The target is a DUF960 domain-containing protein from Oscillospiraceae, and the sequence shown may be just one domain of it.

Target sequence: MFHDPQYMTTKFINKIPYLIQLLLFQMIDSLKIKSDVDYLQIFILSVETHDGKTFQKIVHSQEQPPKSKTYLIPYPSPVTAKVYTIDDKDHYTFLLAEEY

Starting minibinder sequence: MVFESDEELRRFLEEIRTDPSLIGPALMEIVEEYQKDISAERLIRYFDAVVEEGERIRAEYLRRNQ

Computed backbone of the complex, before any changes:
Amino acid sequence: MFHDPQYMTTKFINKIPYLIQLLLFQMIDSLKIKSDVDYLQIFILSVETHDGKTFQKIVHSQEQPPKSKTYLIPYPSPVTAKVYTIDDKDHYTFLLAEEY
Amino acid sequence: MVFESDEELRRFLEEIRTDPSLIGPALMEIVEEYQKDISAERLIRYFDAVVEEGERIRAEYLRRNQ
Repeated sequence: MFHDPQYMTTKFINKIPYLIQLLLFQMIDSLKIKSDVDYLQIFILSVETHDGKTFQKIVHSQEQPPKSKTYLIPYPSPVTAKVYTIDDKDHYTFLLAEEY
Repeated sequence: MVFESDEELRRFLEEIRTDPSLIGPALMEIVEEYQKDISAERLIRYFDAVVEEGERIRAEYLRRNQ
């Protein structure tokens, strides 16, 4: 799953900062060698503040089997968004959850 | 670990100017090390440096390709 080609919706590209997009691509790339991968990957992007410093929080999860990993990223311009990455066998797509 | 010294960071910042595809993997590696809370201040500084250079490279690319 998630082998190629990769697509992105215009709304995803415009909403998600470029360098955060690159991190999401890397998180999906890590799945290519794993078993028990769901066709729907979920990214919940939120803003957290710790000791006066602002971070991008990303919760990367899937439903079947349930898996979740949380990242706290020292990126200075975090966004709030929900992103899906969906595998369609001959391609996969990054999109905002509202587009699904 | 992607960078153990400022010298390694400097060389990497030069590399990404010719090969921007290295940016994503490097940022991800720094993020993974940061989750372990090892030398957090150094990792934040290195992450910020790669972000700044990556944004500069992207801006230059967009300007040239209008």

All structures here are computer models, and every statement about binding is a prediction drawn from them rather than a measurement.

The first candidate carries V31G and Q35L, both in the binder's second helix. For binding to the target, the pair is predicted to be very harmful. In the starting design, Val31 rests against the target's Leu23, Tyr71 and Ile73, while Gln35 lies against the target's Tyr71 and hydrogen-bonds to the backbone of its Leu72. The candidate cannot be placed on the target with confidence, so its new contacts are unknown. Glycine tends to loosen a helix, and leucine's side chain cannot form a hydrogen bond, so either mutation could be responsible. The starting design remains the parent sequence.

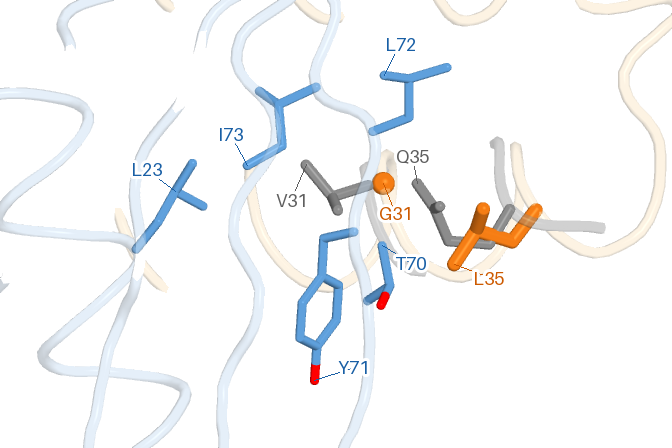
Q35L and V31G laid onto the earlier design's pose near the target's Leu23 and Thr70 to Ile73, with old side chains in gray, new ones in orange and target residues in blue. Dashes in these pictures mark polar contacts in a single prediction; the text follows the consensus of the predictions, so the two can differ.

Next come L27F in the second helix and R58A in the third, and predicted binding heads sharply downward. Leu27 touches the target's Leu19, and phenylalanine there reaches both Leu19 and Leu23. Position 58 stays in contact with the target's Tyr18 even as alanine. Elsewhere, the binder's Asp48 gains a salt bridge to the target's Lys53, while the binder's Ile44 loses the target's Pro74. These contacts do not explain so large a fall, and the effects of the two mutations cannot be separated. Neither is kept.

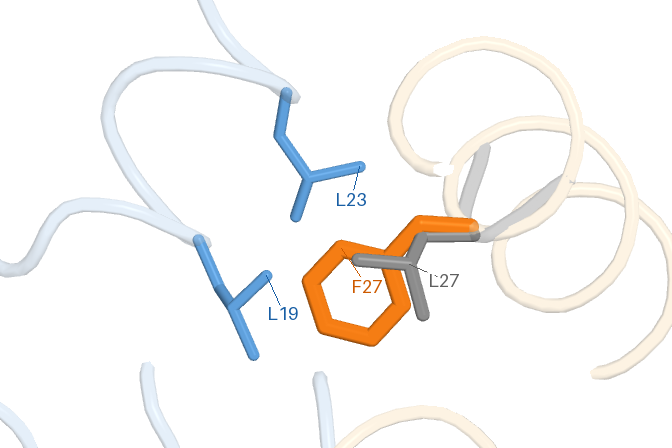
L27F beside the target's Leu19 and Leu23.

In this binder, Y34L boosts predicted binding. Tyr34, in the second helix, lies against the target's Phe55 and Pro74, and the smaller leucine keeps only Pro74. However, Ile38, in the binder's adjoining loop, now reaches the target's His50 and Phe55. A plausible reading is that removing the ring lets this loop settle against the target's strands. The gain comes even though the binder's Leu27 and Met28 ease away from the target's Leu19 and Leu23, respectively. Y34L is carried forward in the new parent sequence.

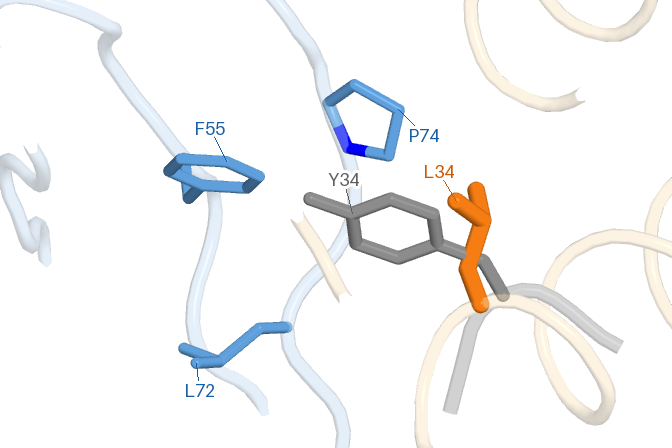
Y34L with the target's Phe55, Leu72 and Pro74.

P25Q has essentially no effect on predicted binding. Pro25, early in the second helix, sits against the target's Gln26, which the new glutamine only grazes. The binder's Ile23, Leu27 and Met28 pick up contacts with the target's Leu22, Leu19 and Leu23, respectively, while the binder's Phe47 loses Leu19. Either these shifts cancel out or the proline's contact contributes little. The parent sequence keeps Pro25.

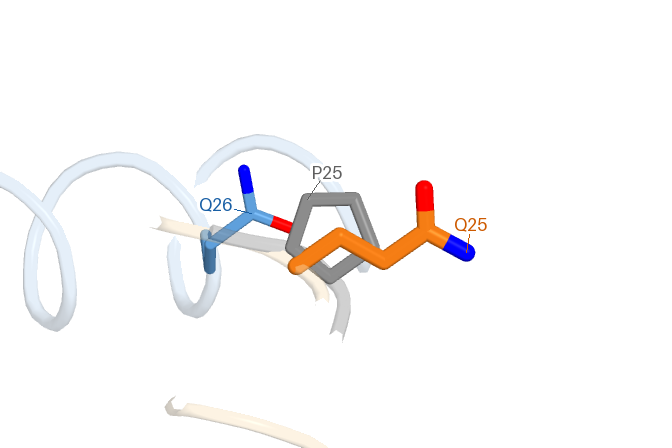
P25Q next to the target's Gln26.

Given L27I and L34I together, the binder's predicted binding stays about level. In the parent sequence, Leu27 only brushes the target's Leu19, Leu22 and Leu23, whereas isoleucine makes firmer contact with Leu22 and Leu23. Position 34 meets the target's Pro74 with either side chain. The binder's Met28 gains the target's Leu23, and its Val31 loses the target's Tyr71. Both swaps preserve size and hydrophobic character, which probably explains why the pair is tolerated. With no clear gain, neither is adopted.

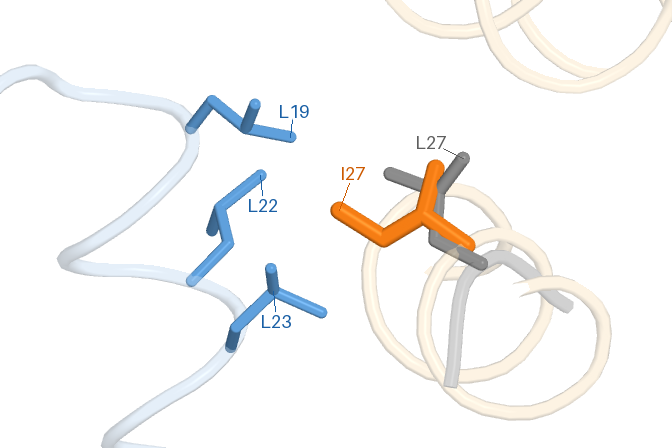
L27I among the target's Leu19, Leu22 and Leu23.

Against the target, M28S with F47Y makes for a worse binder in the prediction. Met28 stretches from the second helix across the target's Gln26, Met27 and Tyr71, but the short, polar serine reaches only Gln26. In the third helix, Phe47 contacts the target's Leu19, Ile73 and Pro74. Tyrosine keeps the latter two and adds a hydrogen bond to the Pro74 backbone. Among other shifts, the binder's Glu32 gains a hydrogen bond to the target's Tyr71, while its Val31 and Ile38 lose Tyr71 and His50, respectively. The new hydrogen bonds apparently fail to repay the lost hydrophobic contact, though neither mutation can be singled out. Both are dropped.

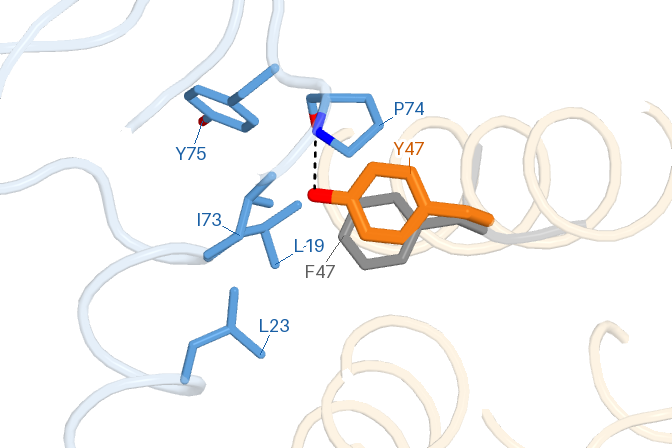
F47Y with the target's Leu19, Leu23, Ile73, Pro74 and Tyr75.

For binding to the target, I38R is predicted to be harmful. From the binder's loop, Ile38 nestles against the target's His50, Phe55 and Leu72, and arginine holds on to Leu72 alone. This largely nonpolar patch probably suits a compact, branched side chain better than a long, charged one. The binder's Ile23, Leu27 and Met28 regain their contacts with the leucines of the target's helix, but the candidate still falls behind. Ile38 stays.

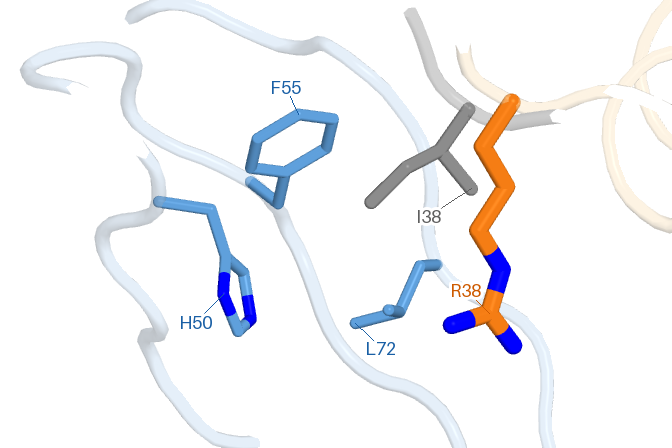
I38R near the target's His50, Phe55 and Leu72.

With Q35F, the direction of predicted binding is steeply downward. Gln35 contacts the target's Tyr71 and hydrogen-bonds to the backbone of its Leu72. Phenylalanine does neither, and meets the target's Leu23 instead as the whole binder shifts position. The binder's Val31 loses Leu23, and its Ile38 loses the target's His50. The inference is that the glutamine's amide helps hold the binder in register along the target's strand, a job that a nonpolar ring cannot do. The parent sequence is unchanged.

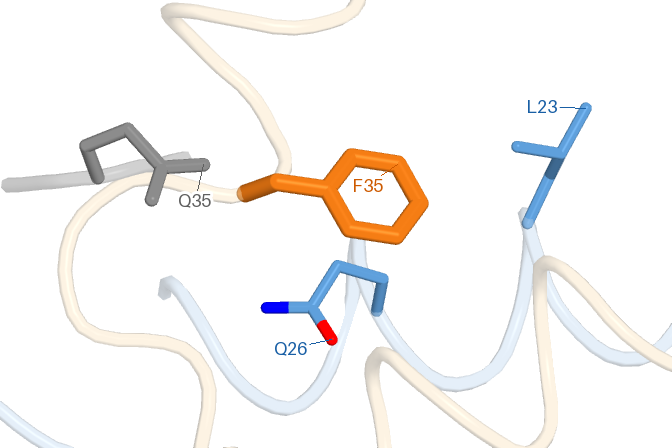
Q35F with the old binder laid onto the new pose, beside the target's Leu23 and Gln26.

In this binder, I38A reduces predicted binding. Where isoleucine reaches the target's His50, Phe55 and Leu72, alanine makes no lasting contact at all. The binder's Ile23, Leu27 and Met28 again pick up the target's helical leucines, while its Phe47 loses the target's Leu19. Taken with the arginine result, this suggests that avoiding a charge is not enough, and that position 38 needs sufficient hydrophobic bulk to cover the patch. The mutation is discarded.

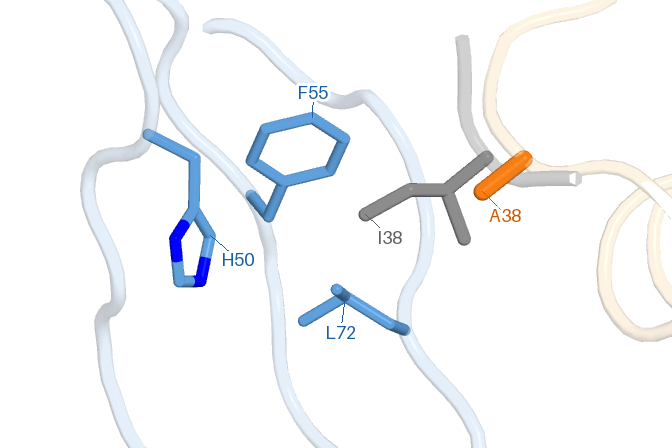
I38A near the target's His50, Phe55 and Leu72.

L27Q greatly weakens predicted binding. Leu27 makes only glancing contact with the target's Leu19, Leu22 and Leu23, yet with glutamine in its place the model finds no reliable arrangement of the complex. A polar amide is probably a poor neighbor for this cluster of leucines, and it might also disturb the binder's own fold. A lightly touching residue can therefore still matter. The parent sequence retains Leu27.

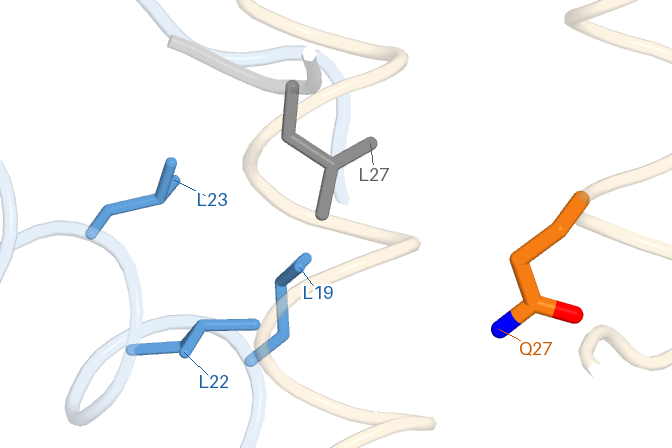
L27Q laid onto the earlier design's pose, with the target's Leu19, Leu22 and Leu23.

Given V31A, the predicted binding of this binder rises. Val31 presses against the target's Leu23, Tyr71 and Ile73, whereas alanine merely skims Ile73. Its neighbors gain, however: the binder's Ile23 meets the target's Leu22, Met28 meets the target's Leu23, and Glu32 hydrogen-bonds to the target's Tyr71. The binder's Phe47 loses the target's Leu19. The smaller side chain may let the second helix seat more comfortably, and alanine favors a helix more than either valine or glycine does. V31A joins Y34L in the parent sequence.

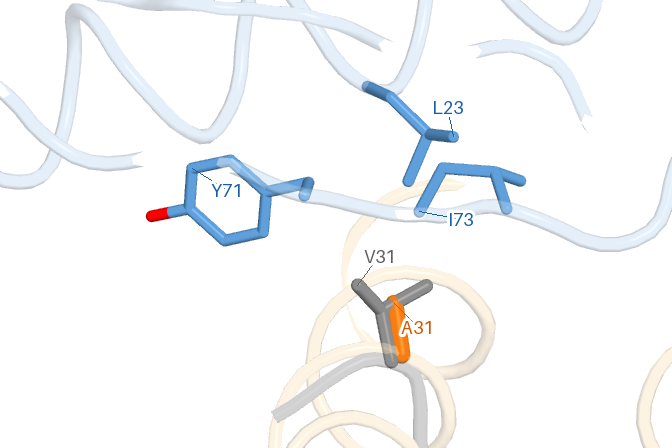
V31A facing the target's Leu23, Tyr71 and Ile73.

Against the target, D48L with R58H makes for what is predicted to be a better binder. Both positions are in the third helix. Asp48 forms a salt bridge with the target's Lys53, and leucine trades it for nonpolar contact with the target's Pro74. Histidine at 58 lies against the target's Tyr18, as arginine does, and the binder's Val51 loses the target's Leu19. Covering the proline ring may be worth more than a salt bridge that competes with water, but the credit belongs to the pair because neither mutation is tested alone. Both enter the parent sequence.

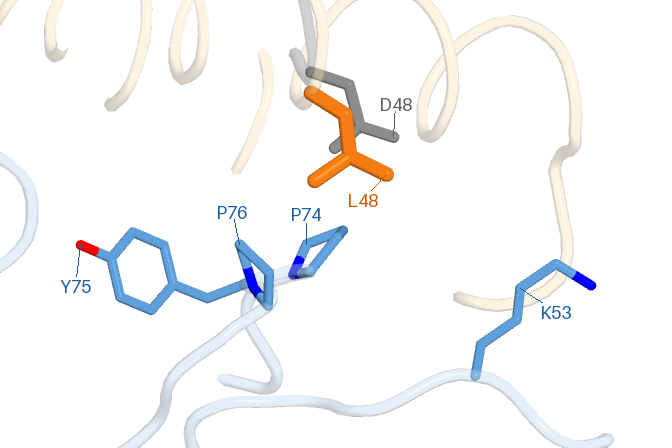
D48L with the target's Lys53, Pro74, Tyr75 and Pro76.

For binding to the target, Q35H is predicted to be severely harmful. Histidine gives up the glutamine's contact with the target's Tyr71 and its hydrogen bond to the Leu72 backbone, bonding instead to the backbone of the target's Thr70. The binder's Ile38 exchanges the target's His50 for Phe55, and its Leu27 gains the target's Leu23. A hydrogen bond to a different point on the strand appears to be no substitute, which suggests that glutamine's reach and geometry matter along with its polarity. Gln35 is retained.

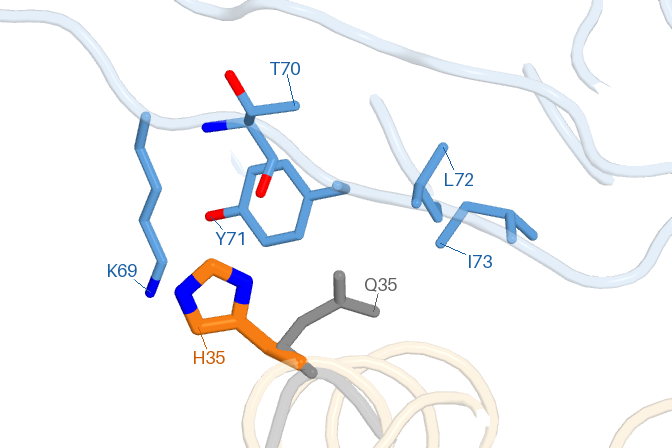
Q35H beside the target's strand from Lys69 to Ile73.

With F47I, predicted binding moves downward. In the current parent sequence, Phe47 spans the target's Ile73 and Pro74, but isoleucine reaches only Pro74. The binder's Leu27 gains the target's Leu23 without making up the difference. Since both side chains are hydrophobic, the loss probably reflects shape, with the flat ring covering surface that the shorter, branched chain cannot. The mutation is not kept.

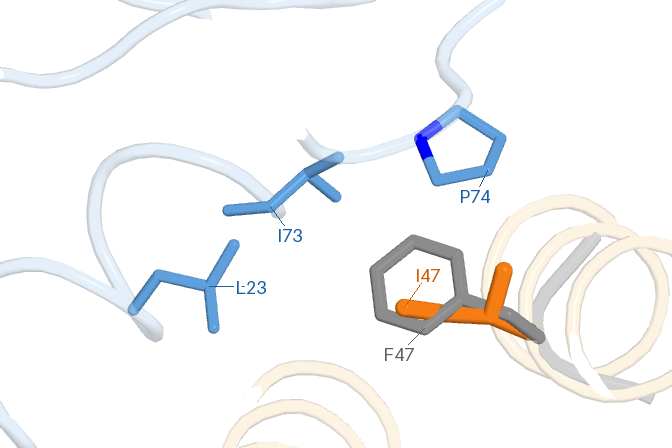
F47I with the target's Leu23, Ile73 and Pro74.

In this binder, P25L with F47W strongly reduces predicted binding. Leucine at 25 touches the target's Gln26, just as proline does. Tryptophan at 47 keeps the target's Ile73 and Pro74, adds Leu23 and hydrogen-bonds to the Pro74 backbone. Meanwhile, the binder's Ile44 loses the target's Lys53, and its Ile38 moves from the target's His50 to Phe55. The larger ring may push its neighbors out of place, but the contacts do not clearly account for the size of the drop, and P25L may share the blame. The parent sequence stands.

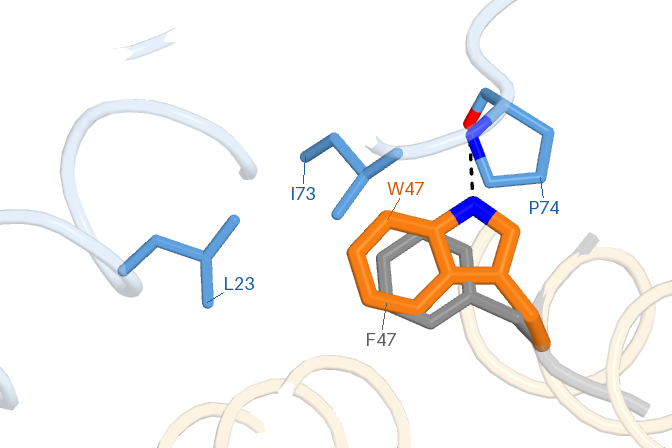
F47W with the target's Leu23, Ile73 and Pro74.

Q35V weakens predicted binding. Valine preserves the contact with the target's Tyr71 but cannot hydrogen-bond to the Leu72 backbone, and the binder's Ile38 picks up the target's Phe55. The penalty is milder than with phenylalanine or histidine, perhaps because Tyr71 is still engaged. None of the replacements at this position shows the bond to Leu72, which points to that bond as glutamine's main contribution. Gln35 stays in place.

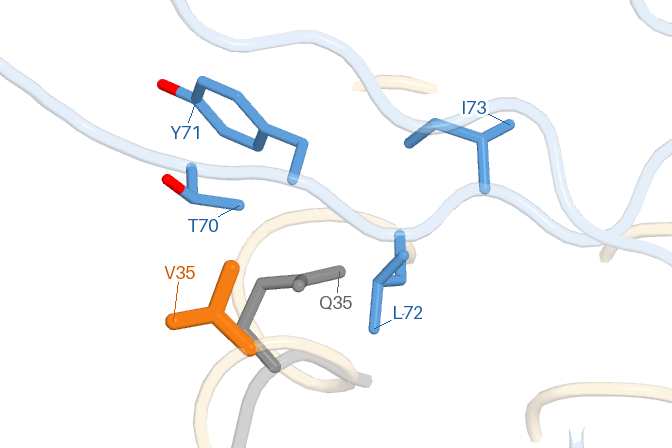
Q35V beside the target's Thr70, Tyr71, Leu72 and Ile73.

The best design overall carries V31A, Y34L, D48L and R58H. It is predicted to bind far better than the starting design, and its interface is modeled with confidence.

Final sequence: MVFESDEELRRFLEEIRTDPSLIGPALMEIAEELQKDISAERLIRYFLAVVEEGERIHAEYLRRNQ

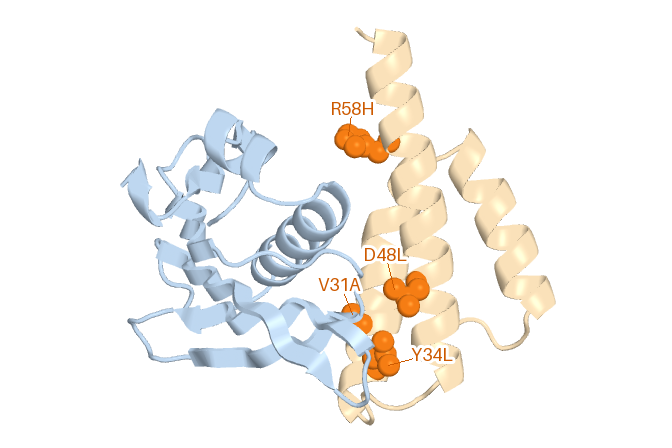
The whole final complex, with the target in pale blue, the binder in pale orange and the side chains that differ from the start as orange spheres.

For this target, the predictions favor a mostly hydrophobic face with a precisely placed polar anchor. That anchor is the binder's Gln35, bonded to the backbone of the target's Leu72. Around it, they favor isoleucine at binder position 38 against the target's His50 and Leu72, and phenylalanine at 47 across the target's Ile73 and Pro74. Position 27 does best with a medium-sized aliphatic residue facing the leucines of the target's helix. Met28, which spans the target's Leu23, Gln26, Met27 and Tyr71, also looks worth keeping, although it is only ever changed alongside another residue.

Smaller side chains are favored at two binder positions, with alanine preferred to valine at 31 and leucine to tyrosine at 34. Leu48 against the target's Pro74 and His58 against its Tyr18 are favored as a pair. The final model also has salt bridges from the binder's Glu32 and Glu41 to the target's Lys69 and Lys53, respectively, and hydrogen bonds from the binder's Glu32 and Glu55 to the target's Tyr71 and Tyr75, though none of these residues is tested by mutation.

The predictions argue against replacing Gln35, putting a polar residue at 27, making 38 charged or tiny, and trading the ring at 47 for a branched chain. Glycine at 31 and larger rings at 27 or 47 appear only in double mutants that fare poorly, so they call for caution, even where a ring adds contacts of its own.